Interviewer: What chemical problem does this site pose?

Designer: The target is a GOLD domain-containing protein from Spirochaetota. Its site is mostly strand, with hydrophobic side chains lying among acidic ones, so a helical minibinder must cover greasy patches while accommodating the charges beside them. All the structures and binding effects here come from computation, and none from measurement.

Interviewer: These are the starting sequences.

Target: MKKIIWISVLFFWTVSCSVKKEVKPVVEEKPIQREKEKMVEEVKEPERVLASVIKMEIPRVENRSNQVRVNVYATRPDITYSREEIELKKMETGYTIKIWLVRDQLKPASSIDFFKEVIFEIPENGGYDIEVVGKDSNFIDIVFID

Binder: SEEEEDEEIYEEMKRMYNENYDQYSEEDAQLYVAFLRAFMAYKSAPPEQKEKYRRLFRRLYRKFMERNQ

The two are predicted to dock like this:
Amino acid sequence: MKKIIWISVLFFWTVSCSVKKEVKPVVEEKPIQREKEKMVEEVKEPERVLASVIKMEIPRVENRSNQVRVNVYATRPDITYSREEIELKKMETGYTIKIWLVRDQLKPASSIDFFKEVIFEIPENGGYDIEVVGKDSNFIDIVFID
Amino acid sequence: SEEEEDEEIYEEMKRMYNENYDQYSEEDAQLYVAFLRAFMAYKSAPPEQKEKYRRLFRRLYRKFMERNQ
Repeated sequence: MKKIIWISVLFFWTVSCSVKKEVKPVVEEKPIQREKEKMVEEVKEPERVLASVIKMEIPRVENRSNQVRVNVYATRPDITYSREEIELKKMETGYTIKIWLVRDQLKPASSIDFFKEVIFEIPENGGYDIEVVGKDSNFIDIVFID
Repeated sequence: SEEEEDEEIYEEMKRMYNENYDQYSEEDAQLYVAFLRAFMAYKSAPPEQKEKYRRLFRRLYRKFMERNQ
């Protein structure tokens, strides 16, 4: 019998709006032009987000290759996050992988689920942890290079 | 000693995982197996690689603890 605990949070976060704003004084107030930087944007939708990772696999390589192949199964928040950018970073005992999703409303993806194969080489023999960092969960495994 | 500490980490990791088997996700299971593999590699590593493998399995242990409290 498996217990699966998921918490679907529907945070209606009106926060506490707070203090009532006192009534509008009829006084006029003059605007101060500062932020002339016209980036007054709308925007709540971030241009770049981490993918949510569902599973990571590292297939065994039969030859004595220094190559590591990491299979990542992931999802996007919606199909407008269609461009996938891989960040691979070496750490003290291994490597981290992040898959970034960049918004492109003009060329949406065809599906929410996607697969990415990340291939790189590790020059020295030894054991290394490989961590795929997802939006909600991280997956960690190890590889041995000999 | 560090060797006693290493064995305590190994035993605690096994105890935690086995006693709470139903509560761990697939991500946790993958990490647990990775920890076991790293610890076994540490036990068999040549002297010049022992410290590297110690850091590896201890990092995996810390990651497991961070995810599960």

The first trial makes the binder mutations D22->E and R37->F. What do those positions touch?

Designer: D22 has no steady target contact. R37, on helix 2, forms a salt bridge with the target's D141 and rests against I142. Predicted affinity falls. F37 reaches the target's F144, which the binder's Y53 stops touching, so the new ring may crowd its neighbour, though D22->E could contribute.

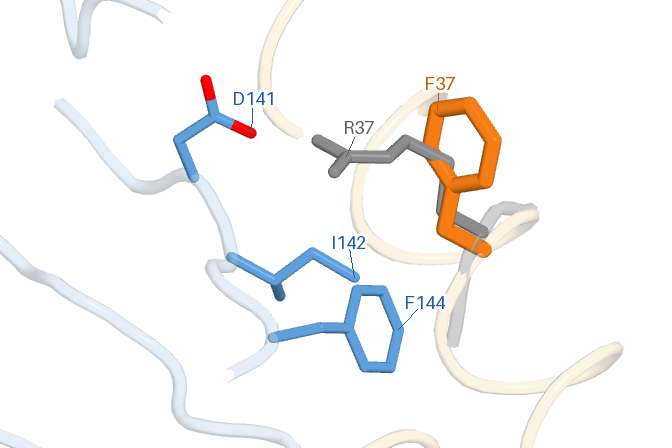
R37->F near the target's D141, I142 and F144, with the old side chain gray, the new one orange and target residues blue. The close-ups each come from a single predicted structure, whose polar contacts are dashed; a bond that most other predictions lack is treated as absent in the text.

Interviewer: What about Q30->H with K52->M?

Designer: Q30 hydrogen-bonds to the target's D141 and the backbone of its M56. K52, on helix 3, hydrogen-bonds to and lies against the target's Y128. The pair lowers predicted affinity. H30 makes no steady contact, and M52 shifts to the target's G126. Both positions give up hydrogen bonds, and either loss could matter.

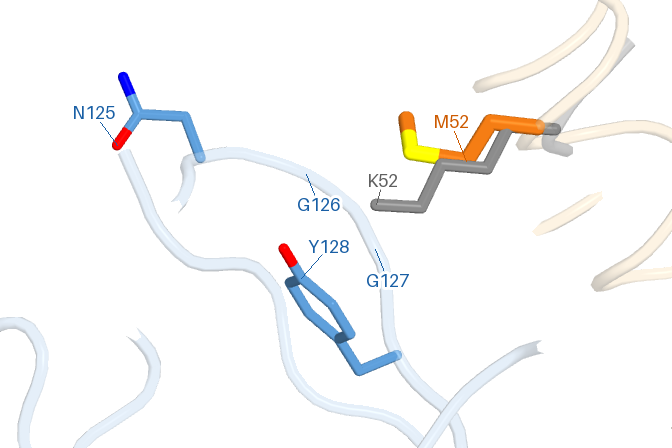
K52->M beside the target's G126, G127 and Y128.

Interviewer: And Q30->E alone?

Designer: This replaces the amide that links the target's M56 and D141. Predicted affinity falls sharply, and no reliable bound arrangement emerges. Glutamate has nearly the same shape, but it cannot donate a hydrogen bond and would probably be repelled by D141.

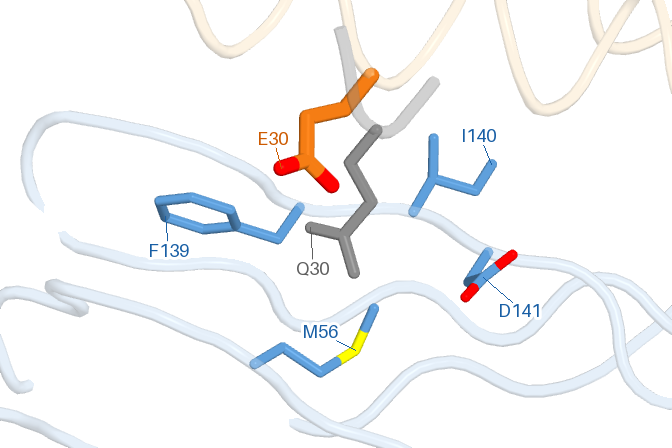
Q30->E with the target's M56, F139, I140 and D141.

Interviewer: Next, R37->F is paired with Y53->F.

Designer: R37 holds the salt bridge to the target's D141. Y53 hydrogen-bonds to the backbone of the target's G127 and touches F144. There is a large fall in predicted affinity, leaving the binder's placement uncertain. The earlier trial with R37->F cost less, which suggests that the tyrosine hydroxyl matters, at least once the arginine is gone.

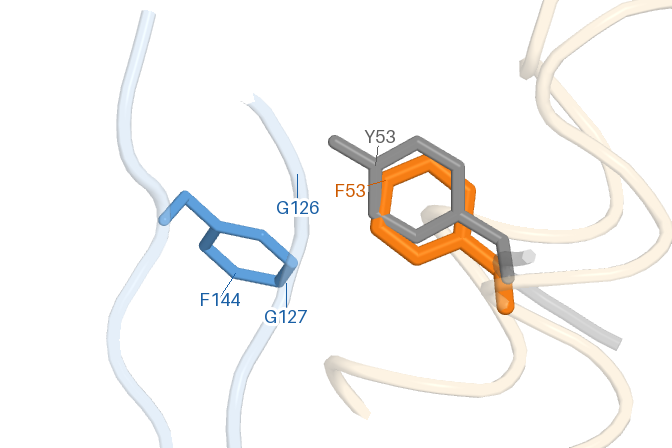
Y53->F near the target's G126, G127 and F144.

Interviewer: How do K52->I and L56->I fare?

Designer: K52 starts against the target's Y128, and the binder's L56 lies over G127 and D129. Predicted affinity falls. Both isoleucines touch the target's T93, and I56 also meets Y128 and I142. Further off, the binder's Q30 loses the target's D141. The branched side chains may shift how the binder sits, but their effects can't be separated here.

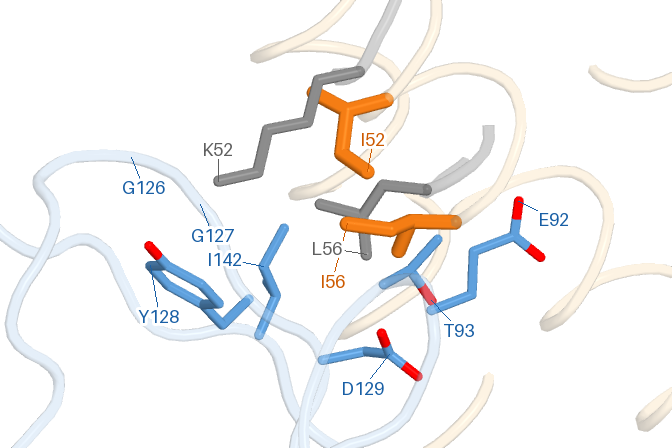
K52->I and L56->I among the target's T93, G127, Y128, D129 and I142.

Interviewer: Then come L31->V and K63->Q.

Designer: Both original residues touch the target's I140, and K63 also forms a salt bridge with its E131. Predicted affinity drops steeply, with no dependable complex to inspect. Losing the charge pair is a plausible cause, though valine also fits helices less well than leucine.

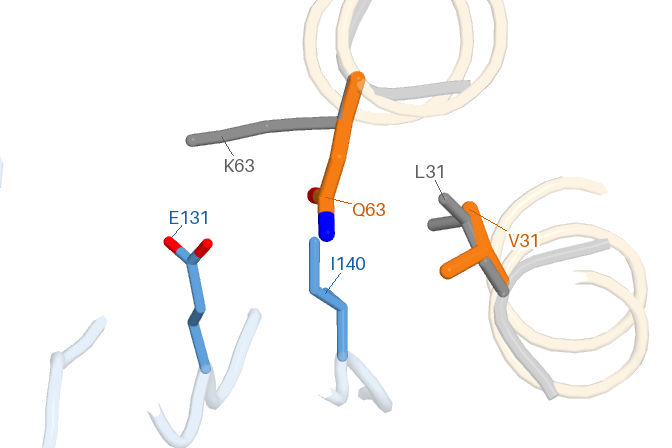
L31->V and K63->Q by the target's E131 and I140, with the variant laid onto the earlier design's pose.

Interviewer: What happens with A41->G and R67->S?

Designer: A41 sits against the target's F144, while R67 only grazes its N138. The fall in predicted affinity is large. G41 hardly reaches F144, S67 has no steady contact, and the binder's Q30 lets go of the target's D141. Glycine removes a methyl group and may loosen helix 2, but the serine could share the blame.

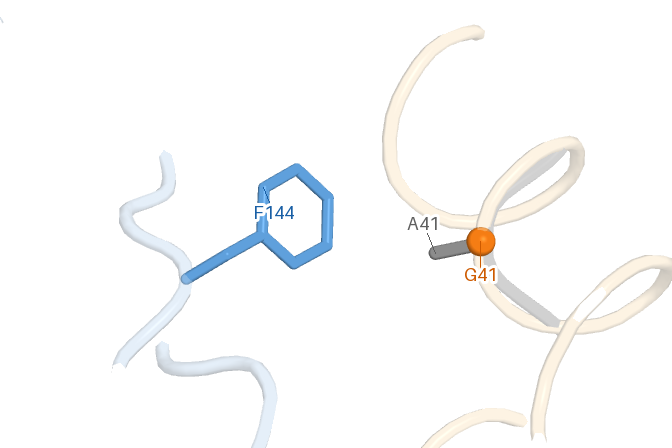
A41->G beside the target's F144, with the old binder laid onto the new pose.

Interviewer: And Y21->R with S25->G?

Designer: Y21 is in helix 1 and S25 in the following loop, and neither steadily touches the target. Predicted affinity rises, and this becomes the running best, carrying both mutations forward. The new residues make no steady contact either, so the interface doesn't explain the gain. Glycine might ease the turn, or the added positive charge might suit an acidic site.

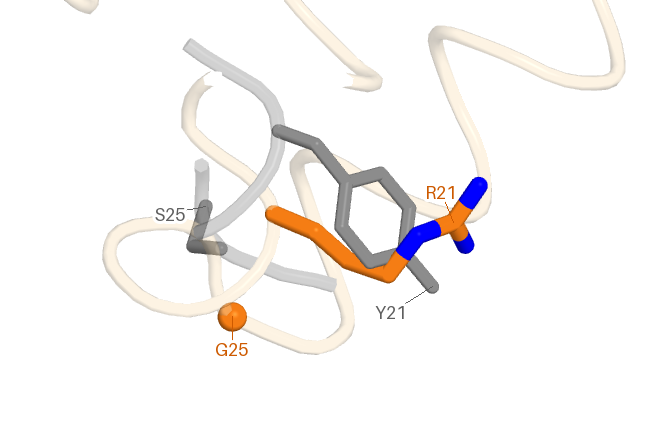
Y21->R and S25->G, with no target residue close enough to draw.

Interviewer: What does E51->P do?

Designer: E51, in helix 3, has no lasting target contact. Predicted affinity is essentially unchanged, so the running best stays. P51 is also clear of the target. Proline is often tolerated near the start of a helix, which may apply here.

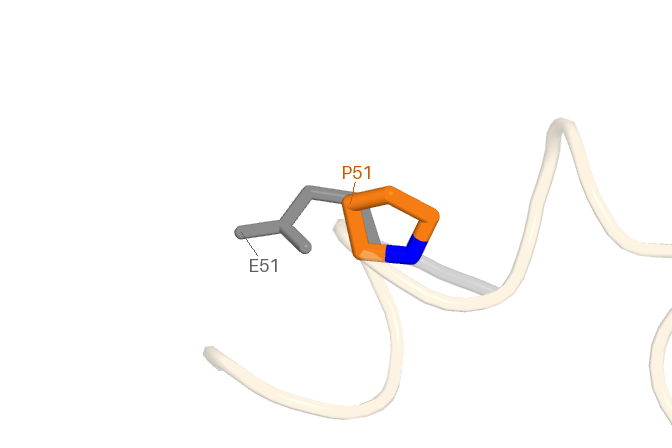
E51->P, with no target residue in drawing range.

Interviewer: And R37->P?

Designer: That removes the arginine contacting the target's D141 and I142. Predicted affinity falls a long way, and the binder has no convincing placement. In the middle of helix 2, proline probably disrupts the backbone that presents several interface residues.

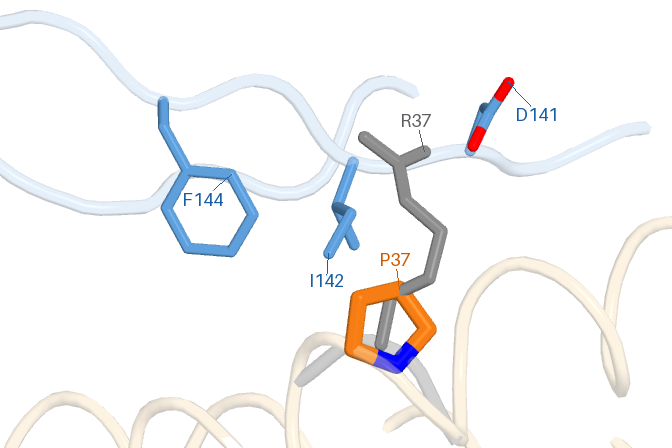
R37->P near the target's D141, I142 and F144.

Interviewer: The next trial combines E27->V and R55->Y.

Designer: E27 hydrogen-bonds to the target's S137 and leans on F139. In the running best, R55 only brushes the target's E92 and T93. Predicted affinity holds steady, and neither mutation is kept. V27 still meets F139, and Y55 settles against T93. The S137 bond seems dispensable, unless other contacts offset its loss.

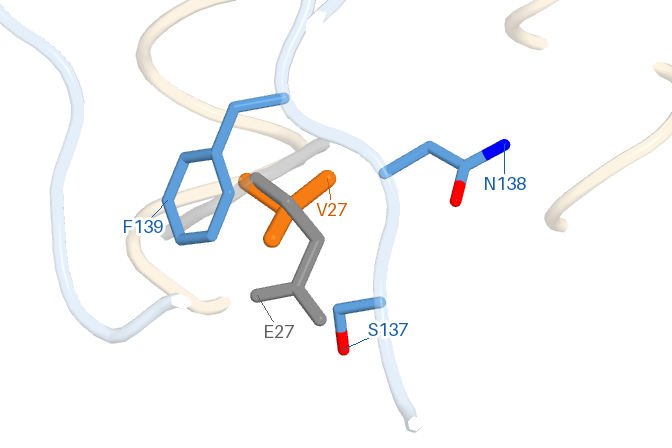
E27->V beside the target's S137, N138 and F139.

Interviewer: What about E19->D with R37->M?

Designer: E19 has no steady target contact, and R37 has its salt bridge to the target's D141. Predicted affinity barely moves, so the running best stands. D19 stays clear, M37 lies against the target's I142 and F144, and the binder's R55 pairs with the target's E92. Apparently the D141 bridge is replaceable, and a long, flexible side chain fits where a ring or proline may not.

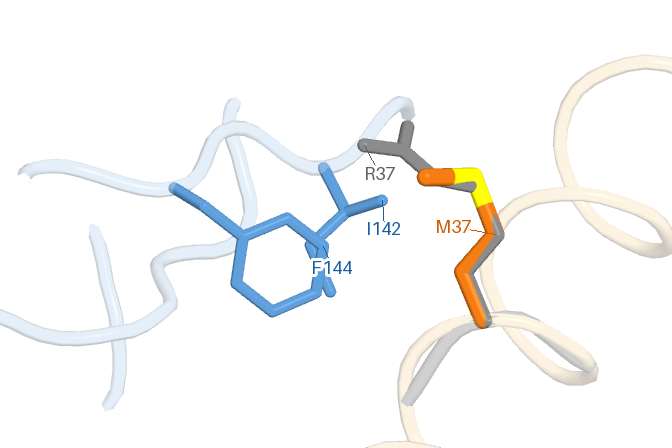
R37->M by the target's I142 and F144, with the old binder laid onto the new pose.

Interviewer: And K63->F by itself?

Designer: K63 pairs with the target's E131 and touches I140. This mutation lowers predicted affinity. F63 contacts the target's N138, F139 and I140, but the salt bridge disappears, as do hydrogen bonds from the binder's E27 and Q30. The added hydrophobic contact seems not to repay those losses.

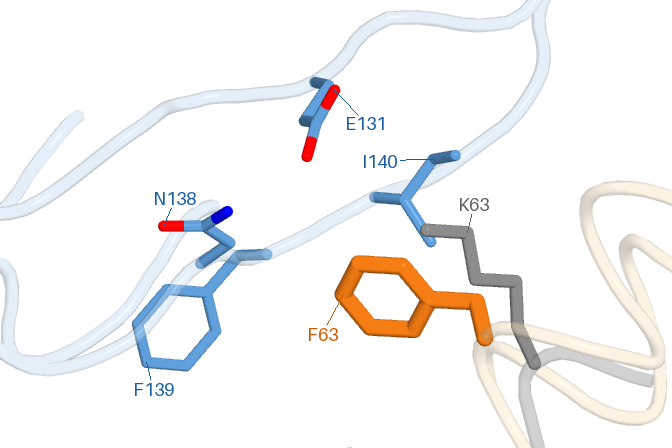
K63->F among the target's E131, N138, F139 and I140.

Interviewer: Next are L31->A and R67->M.

Designer: L31 rests on the target's I140, and R67 skims its N138. Predicted affinity rises, and both mutations enter the running best. A31 only brushes I140, and M67 lightly touches N138 and I140. The binder's L60 now meets the target's D129 and I140, and R37 reaches F144, although E27 loses its bond to S137. A smaller residue at 31 may let the helices settle closer, but neither mutation is tested alone.

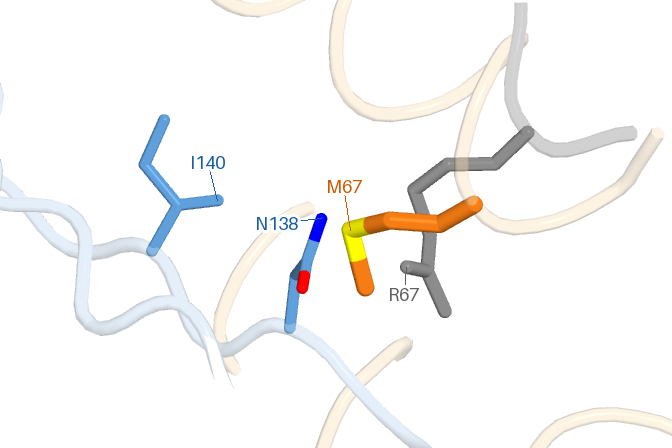
R67->M near the target's N138 and I140.

Interviewer: How about Q30->V with M67->V?

Designer: Q30 still hydrogen-bonds to the target's M56 and D141, and M67 has its light touch on N138 and I140. Predicted affinity falls heavily. V30 touches D141 without either hydrogen bond, and V67 has no steady contact. That fits the other replacements of Q30, though shortening residue 67 may add to the cost.

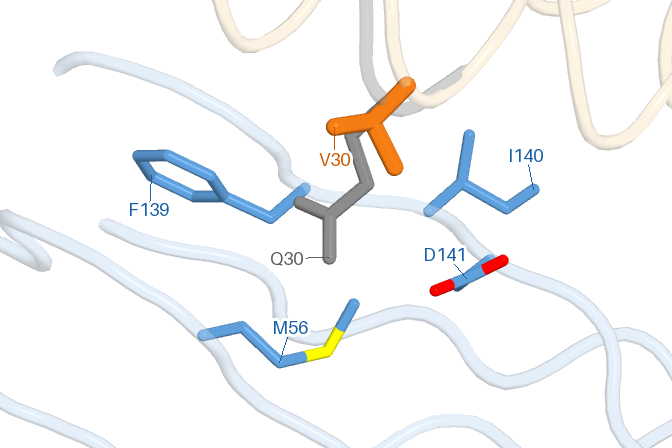
Q30->V with the target's M56, F139, I140 and D141.

Interviewer: What comes of E27->N?

Designer: By now E27 only leans on the target's F139. With asparagine, predicted affinity rises, making this the running best. N27 keeps that contact and hydrogen-bonds to the backbone of the target's N138. The new bond is a likely reason, since the earlier trial with valine also removed the charge without a gain, albeit in a different background.

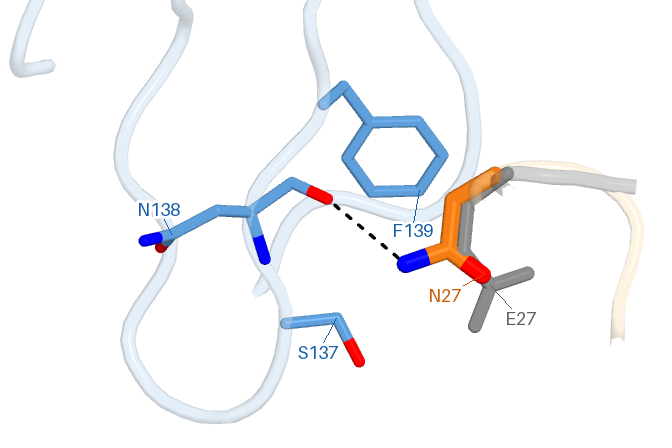
E27->N beside the target's S137, N138 and F139.

Interviewer: Then E3->D and N27->Q?

Designer: E3 has no steady target contact, while N27 engages the target's N138 backbone and F139. Predicted affinity stays level, and the running best is retained. D3 remains clear, and Q27 reproduces the asparagine's contacts. The amide seems to matter more than the length.

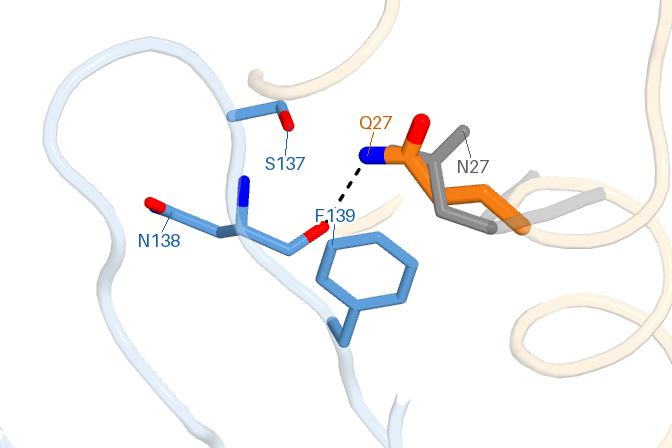
N27->Q near the target's S137, N138 and F139.

Interviewer: And N27->Q together with L56->I?

Designer: N27 has the same partners, and the binder's L56 now spans the target's G127, Y128, D129 and I142. There is no appreciable change in predicted affinity, so neither is adopted. Q27 keeps the backbone bond, while I56 moves to the target's T93. New hydrogen bonds from the binder's R37 and K52, and a salt bridge from R59, may compensate. This hints that K52->I drove the earlier fall with L56->I, though the backgrounds differ.

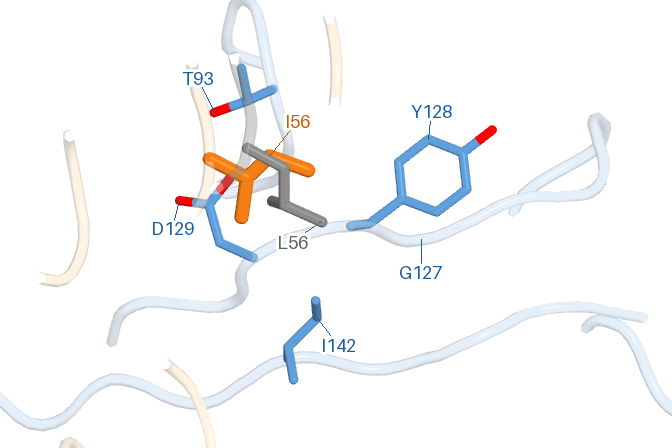
L56->I among the target's T93, G127, Y128, D129 and I142.

Interviewer: What does E8->A do?

Designer: E8, in helix 1, has no steady target contact. Predicted affinity is about the same, and the running best stays. A8 makes no contact either, and alanine is generally comfortable in a helix.

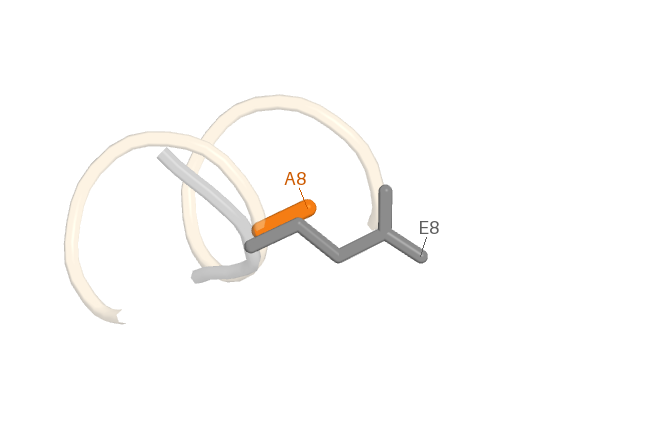
E8->A, with no target residue near enough to show.

Interviewer: Which design is best overall?

Designer: The one carrying Y21->R, S25->G, E27->N, L31->A and R67->M. Its predicted affinity is far above the starting design's, and its interface is modelled with confidence.

Final binder: SEEEEDEEIYEEMKRMYNENRDQYGENDAQAYVAFLRAFMAYKSAPPEQKEKYRRLFRRLYRKFMEMNQ

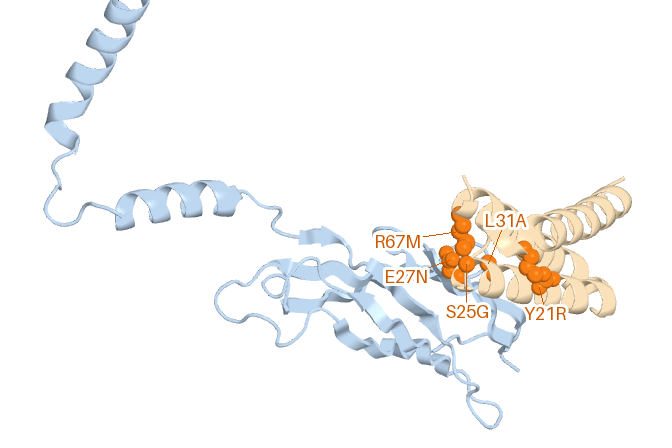
The final complex, with the target pale blue, the binder pale orange and side chains that differ from the start as orange spheres.

Interviewer: So what does this target want from a binder?

Designer: On binder helix 2, the predictions favor an amide at 27 for the target's N138 backbone, and glutamine at 30 for its M56 and D141. They favor a long, flexible arginine or methionine at 37, over the target's I142 and F144. Alanines at 34 and 41 lie close against the same strand, although 34 is never varied.

On helix 3, they favor tyrosine at 53 for the target's G127 backbone, leucine or isoleucine at 56, and lysine at 63 for its E131. The binder's R55 and R59 pair with the target's E92 and D129, though R55 seems replaceable, and L60 covers the target's I140. Alanine at 31 with methionine at 67, and arginine at 21 with glycine at 25, are supported only as pairs.

The predictions argue against an acid at 30, proline at 37 and phenylalanine at 63. With less certainty, since these come in paired mutations, they also discourage a ring at 37, glycine at 41, replacing the lysine at 52 and removing the hydroxyl at 53.